Tuning a nanobody against an integrase-like protein from Serpentinicella alkaliphila

The starting design was a 126-residue nanobody that lay against a mostly helical face of an integrase-like protein from Serpentinicella alkaliphila. All the structures were models, and the binding outcomes were predicted from them rather than measured. Numbering runs sequentially along each chain, without an antibody scheme.

Target (possibly one domain of the protein): MSQLLEKMKMDLTLNEYSPNTQKTYLDNVSHLSKHFAKPPGLLTEDDIRDYLFHSITVRKLSSSFVNTAYSAIKFFFETTLGRDWNM

Starting nanobody: QVQLQESGGGLVAAGGSLRLSCAASGNVSSISIMGWYRQAPGKERELVASIRSNGTTKYADSVKGRFTISRDNAKNTVYLAMASLKPEDTAVYYCAAFAFLKRGGSDGPDKIRIYWGQGTQVTVSS

This is the structural model for those sequences.
């Protein structure tokens, strides 16, 4: 697990997310990083839109799954990276 | 809610041209991406072209150089200009809109919705 994902896990714990939610969120951000083959801190909002669009259209993931992925990614950028999120 | 109204499908000879239109109405400010998908008999729905609100476009490899997506932001309408049509382009073409919805109030969670048009048949005869 990368240093950023370890920090995200700590942030999720401090924000009192359940263990199941923590696992789901970490898995989504890990998949995002692997999808682009680069550190998630280097991704732009347009990259995230492309990822979510790809998830629906190519991976055929449910709306519910993709909304959870969006929530996980939003948490990562806002809380773990401390960035403004205006998607 | 977003409503999509499609037009422009039909029958055309190979090498011909068609222009599809899709007008969006309702909560149009929430739309991030609009696009065209197609579904041929016995196949899964596939992306043909998409356009973001900032004008960035994306095309399937099979249509690059022949199809052009464009949008009129003032009318919330996207167009698909199809040229050099091939029998392989025969499909039902669907307009789609990807929207990032805010809940009422400032503290609700964001939602992602996809809206589909009813589809319009494009048939290219050999």
């Amino acid at each position: 697990m990368s240093q950023l994902l370890e920090k995200m896990k700590m942030d999720l714990t401090l924000n009192e997310y359940s263990p199941n939610t923590q696992k789901t969120y970490l898995d989504n951000v890990s998949h995002l990083s692997k999808h682009f083959a680069k550190p998630p801190g280097l991704l732009t909002e347009d990259d995230i839109r492309d990822y979510l669009f790809h998830s629906i259209t190519v991976r055929k993931l449910s709306s519910s799954f993709v909304n959870t992925a969006y929530s996980a990614i939003k948490f990562f950028f806002e809380t773990t990276l401390g960035r403004d999120w205006n998607m | 809610q977003v409503q999509l109204q499609e037009s422009g499908g039909g029958l055309v000879a190979a090498g011909g041209s068609l222009r599809l239109s899709c007008a969006a109405s309702g909560n149009v400010s929430s739309i991030s991406i609009m696009g065209w998908y197609r579904q041929a008999p016995g196949k899964e729905r596939e992306l043909v072209a998409s356009i973001r609100s900032n004008g960035t476009t994306k095309y399937a490899d099979s249509v690059k150089g022949r199809f052009t997506i464009s949008r009129d932001n003032a009318k919330n309408t996207v167009y698909l200009a199809m040229a050099s049509l091939k029998p392989e382009d025969t499909a039902v073409y669907y307009c789609a809109a990807f929207a990032f919805l805010k809940r009422g109030g400032s503290d609700g969670p964001d939602k992602i919705r996809i809206y589909w048009g009813q589809g319009t048949q494009v048939t290219v005869s050999s």

CDR3 covered a hydrophobic stretch, with the binder's Phe98, Phe100, Ile112 and Ile114 spread over the target's Leu52, Phe53, Ile56, Tyr70 and Met87. The binder's Ile33, Leu47 and Ser50 also gathered around Phe53. At the polar edge, Arg52 of CDR2 formed salt bridges with the target's Asp46 and Asp50, and Ser32 of CDR1 hydrogen-bonded to its Arg49. Each mutant was built on the current lead and compared with it.

The first mutant had glycine in place of Asn54, which grazed the target's Asp46, and leucine in place of Ile114, which rested on the target's Ile56. The calculation favored it, making it the current lead. Gly54 had no steady contact and Leu114 still rested on Ile56, so the contacts offered little explanation.

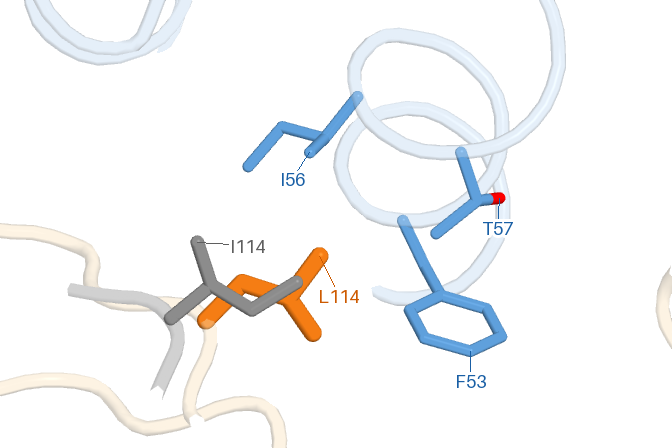
Leucine in place of Ile114 near the target's Phe53, Ile56 and Thr57, with the old side chain gray, the new one orange and the target's residues blue. Here and below, any dashes link polar atoms that lie close in one sampled model; the text goes by what most predictions agree on, which may be fewer bonds.

Next came arginine in place of Thr56, which had no steady contact, and isoleucine in place of Lys111, which brushed the target's Asn67. The pair was predicted to be harmful and was dropped. The mutant could not be placed reliably on the target, leaving no basis for blaming either mutation.

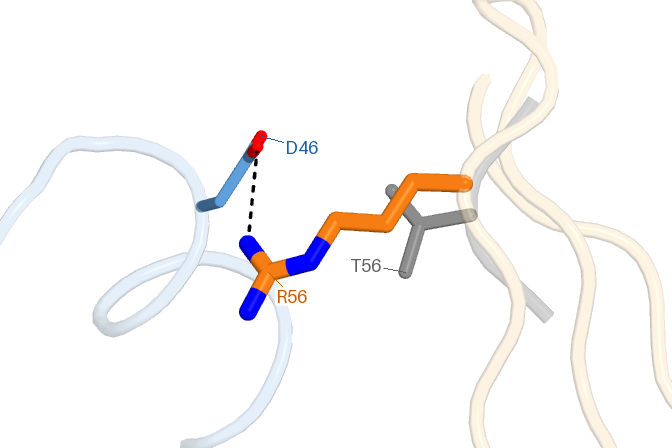
Arginine in place of Thr56, with the target's Asp46.

Methionine in place of Ile33 was combined with tyrosine in place of Phe100. Ile33 had lain against the target's Arg49 and Phe53, and Phe100 among its Arg49, Leu52, Tyr70 and Met87. The calculation strongly disfavored this mutant and gave it no dependable pose. Tyrosine's hydroxyl may have been costly to bury in a largely nonpolar site, though the methionine could also have been responsible.

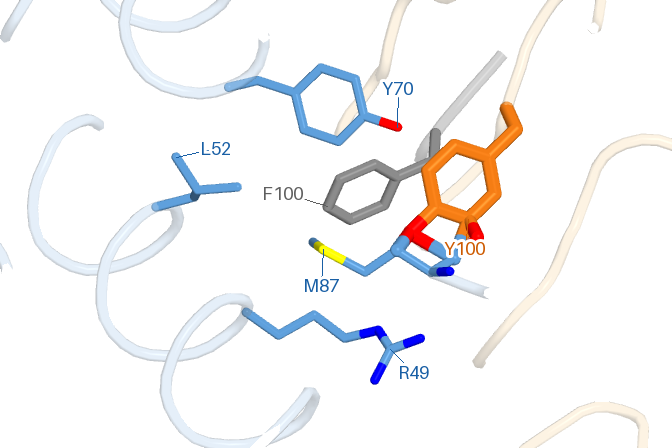
Tyrosine in place of Phe100, among the target's Arg49, Leu52, Tyr70 and Met87.

Arginine in place of the noncontacting Thr56 returned, now with alanine in place of Ser32, the hydrogen-bond partner of the target's Arg49. This pairing was predicted to be helpful and became the current lead. Arg56 formed a salt bridge with the target's Asp50, while Ala32 only skimmed Arg49 and the binder's Arg52 lost its bridge to Asp46. Another positive charge plausibly suited this acidic patch, although arginine's earlier showing meant that context mattered.

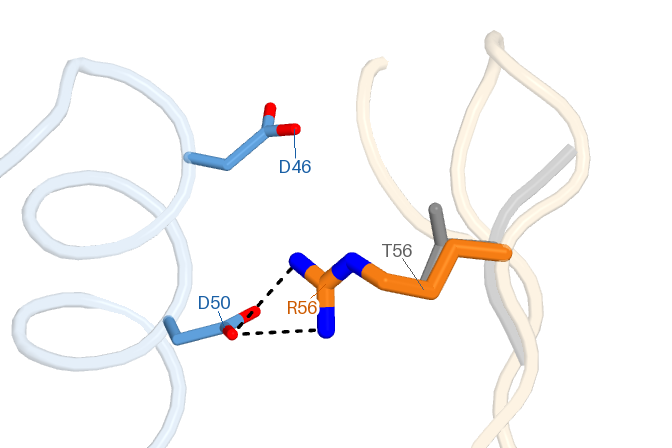
Arginine in place of Thr56, beside the target's Asp46 and Asp50.

Another mutant carried asparagine in place of Arg56, phenylalanine in place of Asp110 and valine in place of Lys111. The old residues had, respectively, paired with the target's Asp50, hydrogen-bonded to its Tyr70 and grazed its Asn67. The calculation disfavored the set, and no reliable pose emerged. Giving up the salt bridge was one possible cause.

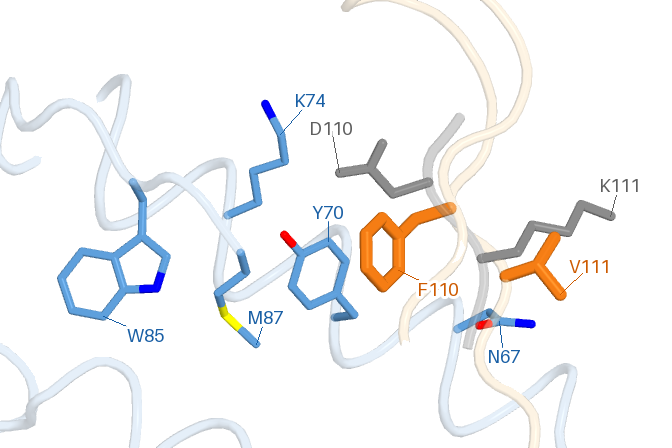
Phenylalanine in place of Asp110 and valine in place of Lys111, near the target's Asn67, Tyr70 and Met87.

Lysine in place of Asp110, still the partner of Tyr70, was tried with valine in place of Ile112, which touched the target's Leu52 and Tyr70 and made a backbone hydrogen bond to Asn67. The result was predicted to be harmless but no better, so the lead stayed. Lys110 lay along Tyr70 and Met87 and hydrogen-bonded to the Met87 backbone, while the binder's Lys102 lost its own bond there, perhaps an even trade. Val112 kept the Asn67 bond and leaned on the target's Val66.

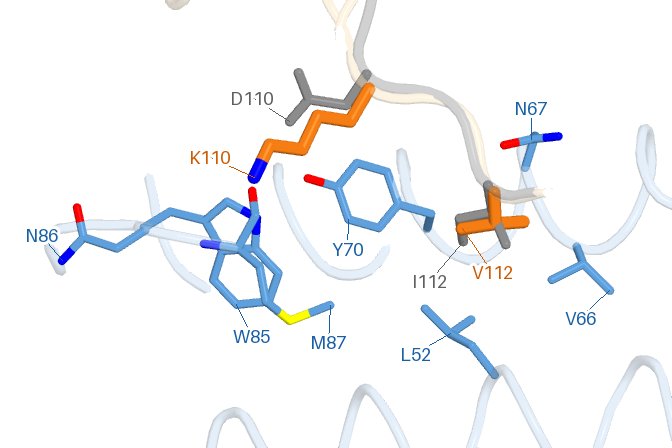
Valine in place of Ile112 and lysine in place of Asp110, near the target's Val66, Asn67, Tyr70 and Met87.

Valine in place of Ile112, with those same contacts at stake, was then paired with proline in place of Asp107, which had no steady contact. Favored by the calculation, this mutant became the current lead. Val112 kept Asn67 and Tyr70, and Pro107 stayed clear of the target. Proline may have stiffened CDR3 in a useful shape, but the contacts did not explain the gain.

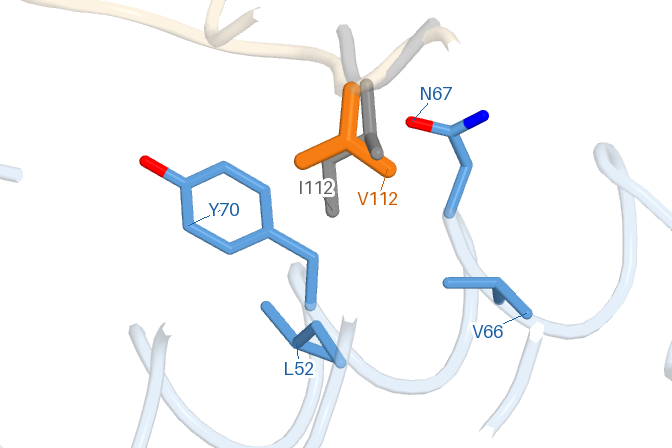
Valine in place of Ile112, with the target's Leu52, Val66, Asn67 and Tyr70.

Threonine in place of Arg52, leucine in place of Phe98 and lysine in place of Asp110 went in together. Arg52 had bridged to the target's Asp50, Phe98 had covered its Leu52, Phe53 and Ile56, and Asp110 by now only brushed Tyr70. The combination was predicted to be helpful, and all three were carried forward. Thr52 hydrogen-bonded to Asp46, Leu98 kept Leu52 and Phe53, and Lys110 again reached Tyr70 and Met87. The binder's Ser53 gained a hydrogen bond to Arg49 and its Arg56 a salt bridge to Asp47, though its Glu44 lost one to the target's Lys60. A shorter residue at 52 perhaps let CDR2 settle closer, but no mutation could be credited alone.

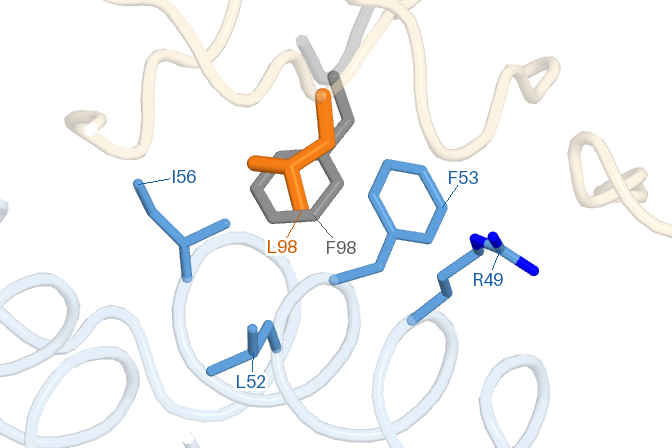
Leucine in place of Phe98, by the target's Arg49, Leu52, Phe53 and Ile56.

The following mutant had tryptophan in place of Ile33, methionine in place of Leu98 and threonine in place of Lys111. Ile33 had touched the target's Phe53, Leu98 its Leu52 and Phe53, and Lys111 its Asn67. The calculation disfavored it. Those contacts survived and Met98 added Arg49 and Ile56, but the binder's Tyr37 came away from the target's Thr57, and Ser50 from Phe53. Tryptophan's bulk may have propped the surfaces apart.

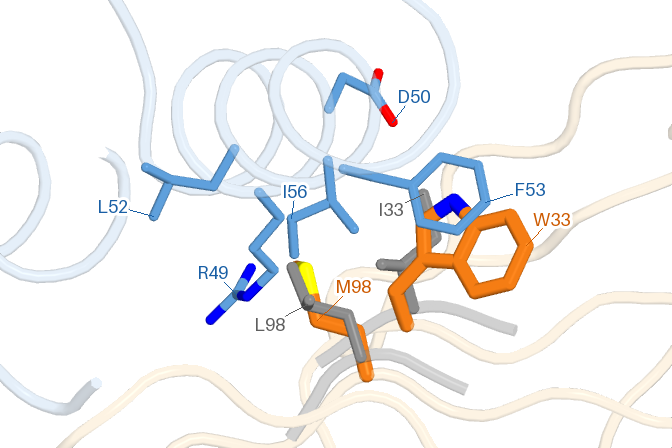
Methionine in place of Leu98 and tryptophan in place of Ile33, around the target's Leu52, Phe53 and Ile56.

Then came isoleucine in place of Arg56, alanine in place of Phe100 and serine in place of Lys110. Arg56 had engaged the target's Thr44, Asp46, Asp47 and Asp50, Phe100 its Leu52, Tyr70 and Met87, and Lys110 its Tyr70 and Met87. These mutations were predicted to be very harmful. Ile56 of the binder touched only Asp46, Ala100 only Met87, and Ser110 hardly reached Tyr70 and Ser71. Losing salt bridges and hydrophobic burial together probably accounted for the drop.

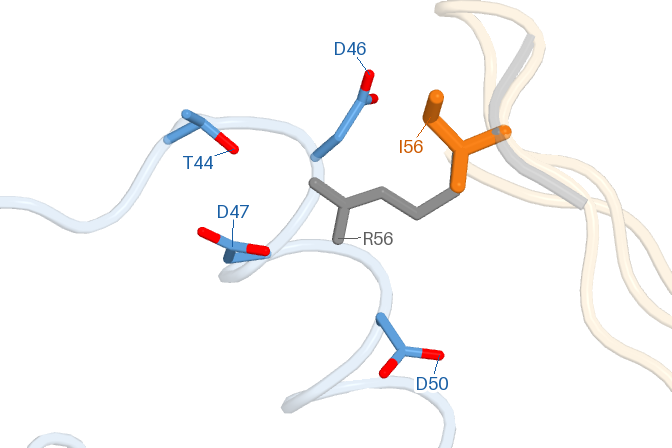
Isoleucine in place of Arg56, facing the target's Thr44, Asp46, Asp47 and Asp50.

Glutamate in place of Leu98, which sat on the target's Leu52 and Phe53, accompanied tyrosine in place of Leu114, which sat on its Ile56 and Thr57. This mutant was heavily disfavored by the calculation and had no trustworthy pose. Burying a carboxylate against nonpolar side chains is generally expensive, and the larger tyrosine may have added to the cost.

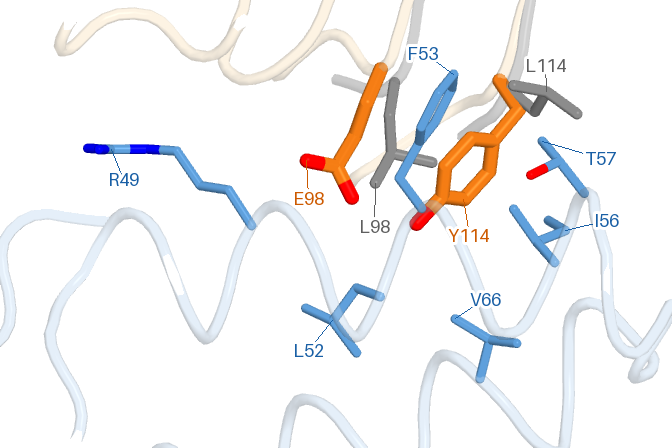
Tyrosine in place of Leu114 and glutamate in place of Leu98, overlaid on the lead's pose near the target's Leu52, Phe53, Ile56 and Thr57.

Valine in place of Ile33, on the target's Phe53, was joined by isoleucine in place of Lys111, on its Asn67. The calculation favored the pair, giving a new lead. Val33 touched both Arg49 and Phe53, Ile111 only grazed Asn67, and the binder's Leu114 reached Phe53 as Ser50 left it. A compact residue at 33 may have fitted better, consistent with the poor results of the methionine and tryptophan mutants. Ile111 had earlier been in a disfavored mutant, so its own contribution remained unclear.

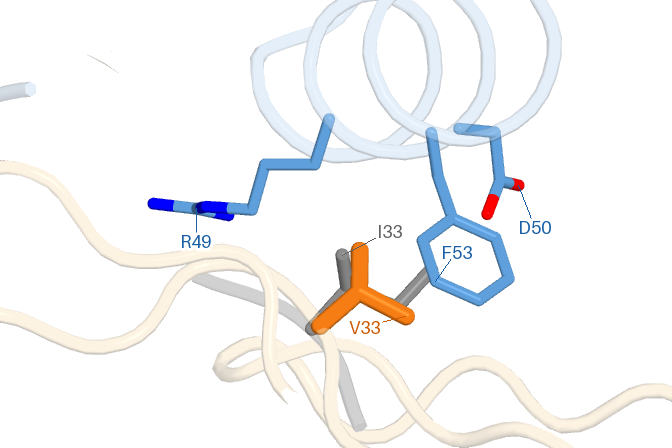
Valine in place of Ile33, beside the target's Arg49, Asp50 and Phe53.

Tyrosine in place of Phe100 was tested again, with proline in place of Leu114. Phe100 had been nestled among the target's Leu52, Tyr70 and Met87, and Leu114 against its Phe53 and Ile56. The prediction was that this was severely harmful, and the complex could not be modeled with confidence. Both Tyr100 mutants had now fared badly, casting suspicion on the hydroxyl, but proline could also have distorted the base of CDR3.

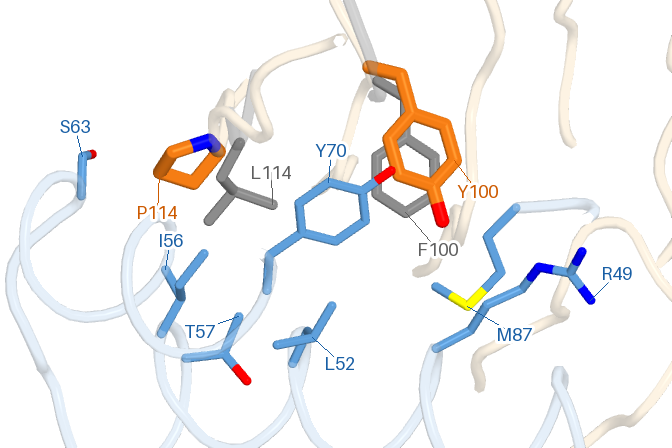
Tyrosine in place of Phe100 and proline in place of Leu114, near the target's Leu52, Ile56, Tyr70 and Met87.

In CDR2, aspartate in place of Ser53 came with histidine in place of Gly54. Ser53 had hydrogen-bonded to the target's Arg49, and the Gly54 backbone to its Asp46. The calculation came out strongly against this mutant. Asp53 made a salt bridge with Arg49 but sat close to the like-charged Asp46, His54 hydrogen-bonded to Asp46, and the binder's Lys58 lost its bridge to Asp50. Repulsion and crowding probably outweighed the new bonds.

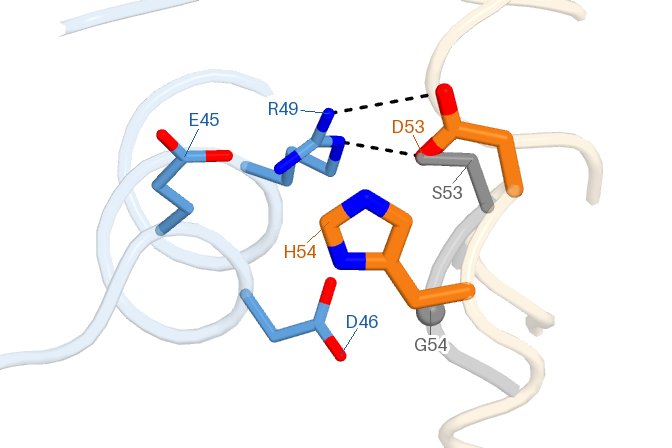
Histidine in place of Gly54 and aspartate in place of Ser53, by the target's Glu45, Asp46 and Arg49.

Alanine in place of Gly54, the backbone partner of Asp46, was combined with tyrosine in place of Leu114, which lay on the target's Phe53 and Ile56. This was predicted to be very harmful. Ala54 lost the hydrogen bond and only skimmed Asp46 and Arg49, while Tyr114 kept leucine's contacts and added Thr57. The loop may have needed glycine's backbone freedom, though Tyr114 had likewise appeared in another badly rated mutant.

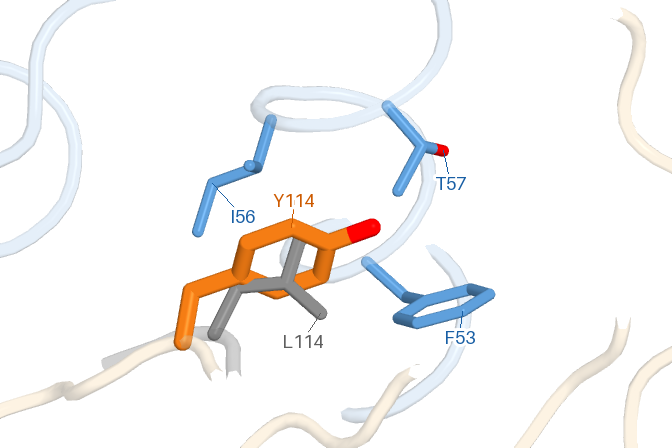
Tyrosine in place of Leu114, over the target's Phe53, Ile56 and Thr57.

Proline in place of Gly35 and valine in place of Leu101 changed residues with no steady target contact. The pair was favored by the calculation and kept. Pro35 and the binder's Leu47 now pressed on the target's Phe53, while Val101 stayed out of contact. Leu114 left Phe53 and Ile56, and Tyr37 left Thr57. Proline's ring may have filled a gap beside Phe53, although its effect was not isolated.

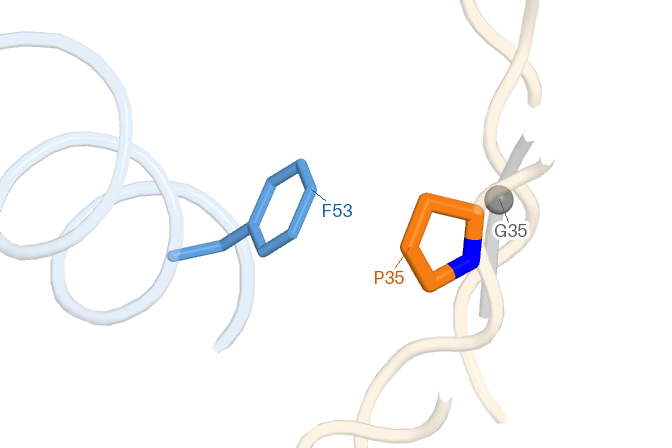
Proline in place of Gly35, next to the target's Phe53.

That mutant was the best overall, with a confidently modeled interface and predicted binding far better than the start's.

Final nanobody: QVQLQESGGGLVAAGGSLRLSCAASGNVSSIAVMPWYRQAPGKERELVASITSGGRTKYADSVKGRFTISRDNAKNTVYLAMASLKPEDTAVYYCAALAFVKRGGSPGPKIVRLYWGQGTQVTVSS

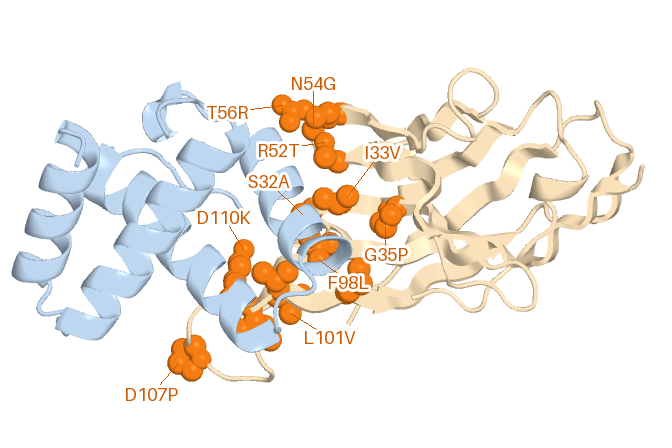
The whole final complex, with the target pale blue, the binder pale orange and side chains that differ from the start as orange spheres.

For this target, the predictions favored compact nonpolar side chains around its Phe53 and Leu52, supplied by the binder's Val33, Pro35, Leu47 and Leu98, and phenylalanine at binder position 100 among Leu52, Tyr70 and Met87. The binder's Lys110 and Val112 flanked Tyr70, adding hydrogen bonds with the backbone of Met87 and with Asn67. Opposite the target's Asp47 and Asp50, the calculations favored positive charge from Arg56 and Lys58, with the small Thr52, Ser53 and Gly54 hydrogen-bonding to Asp46 and Arg49.

The predictions argued against larger residues at binder positions 33 and 54, acids at 53 or 98, tyrosine or proline at 114, and replacing Phe100 or Arg56. Since every mutation was tested in company, these were patterns across mutants rather than verdicts on single residues.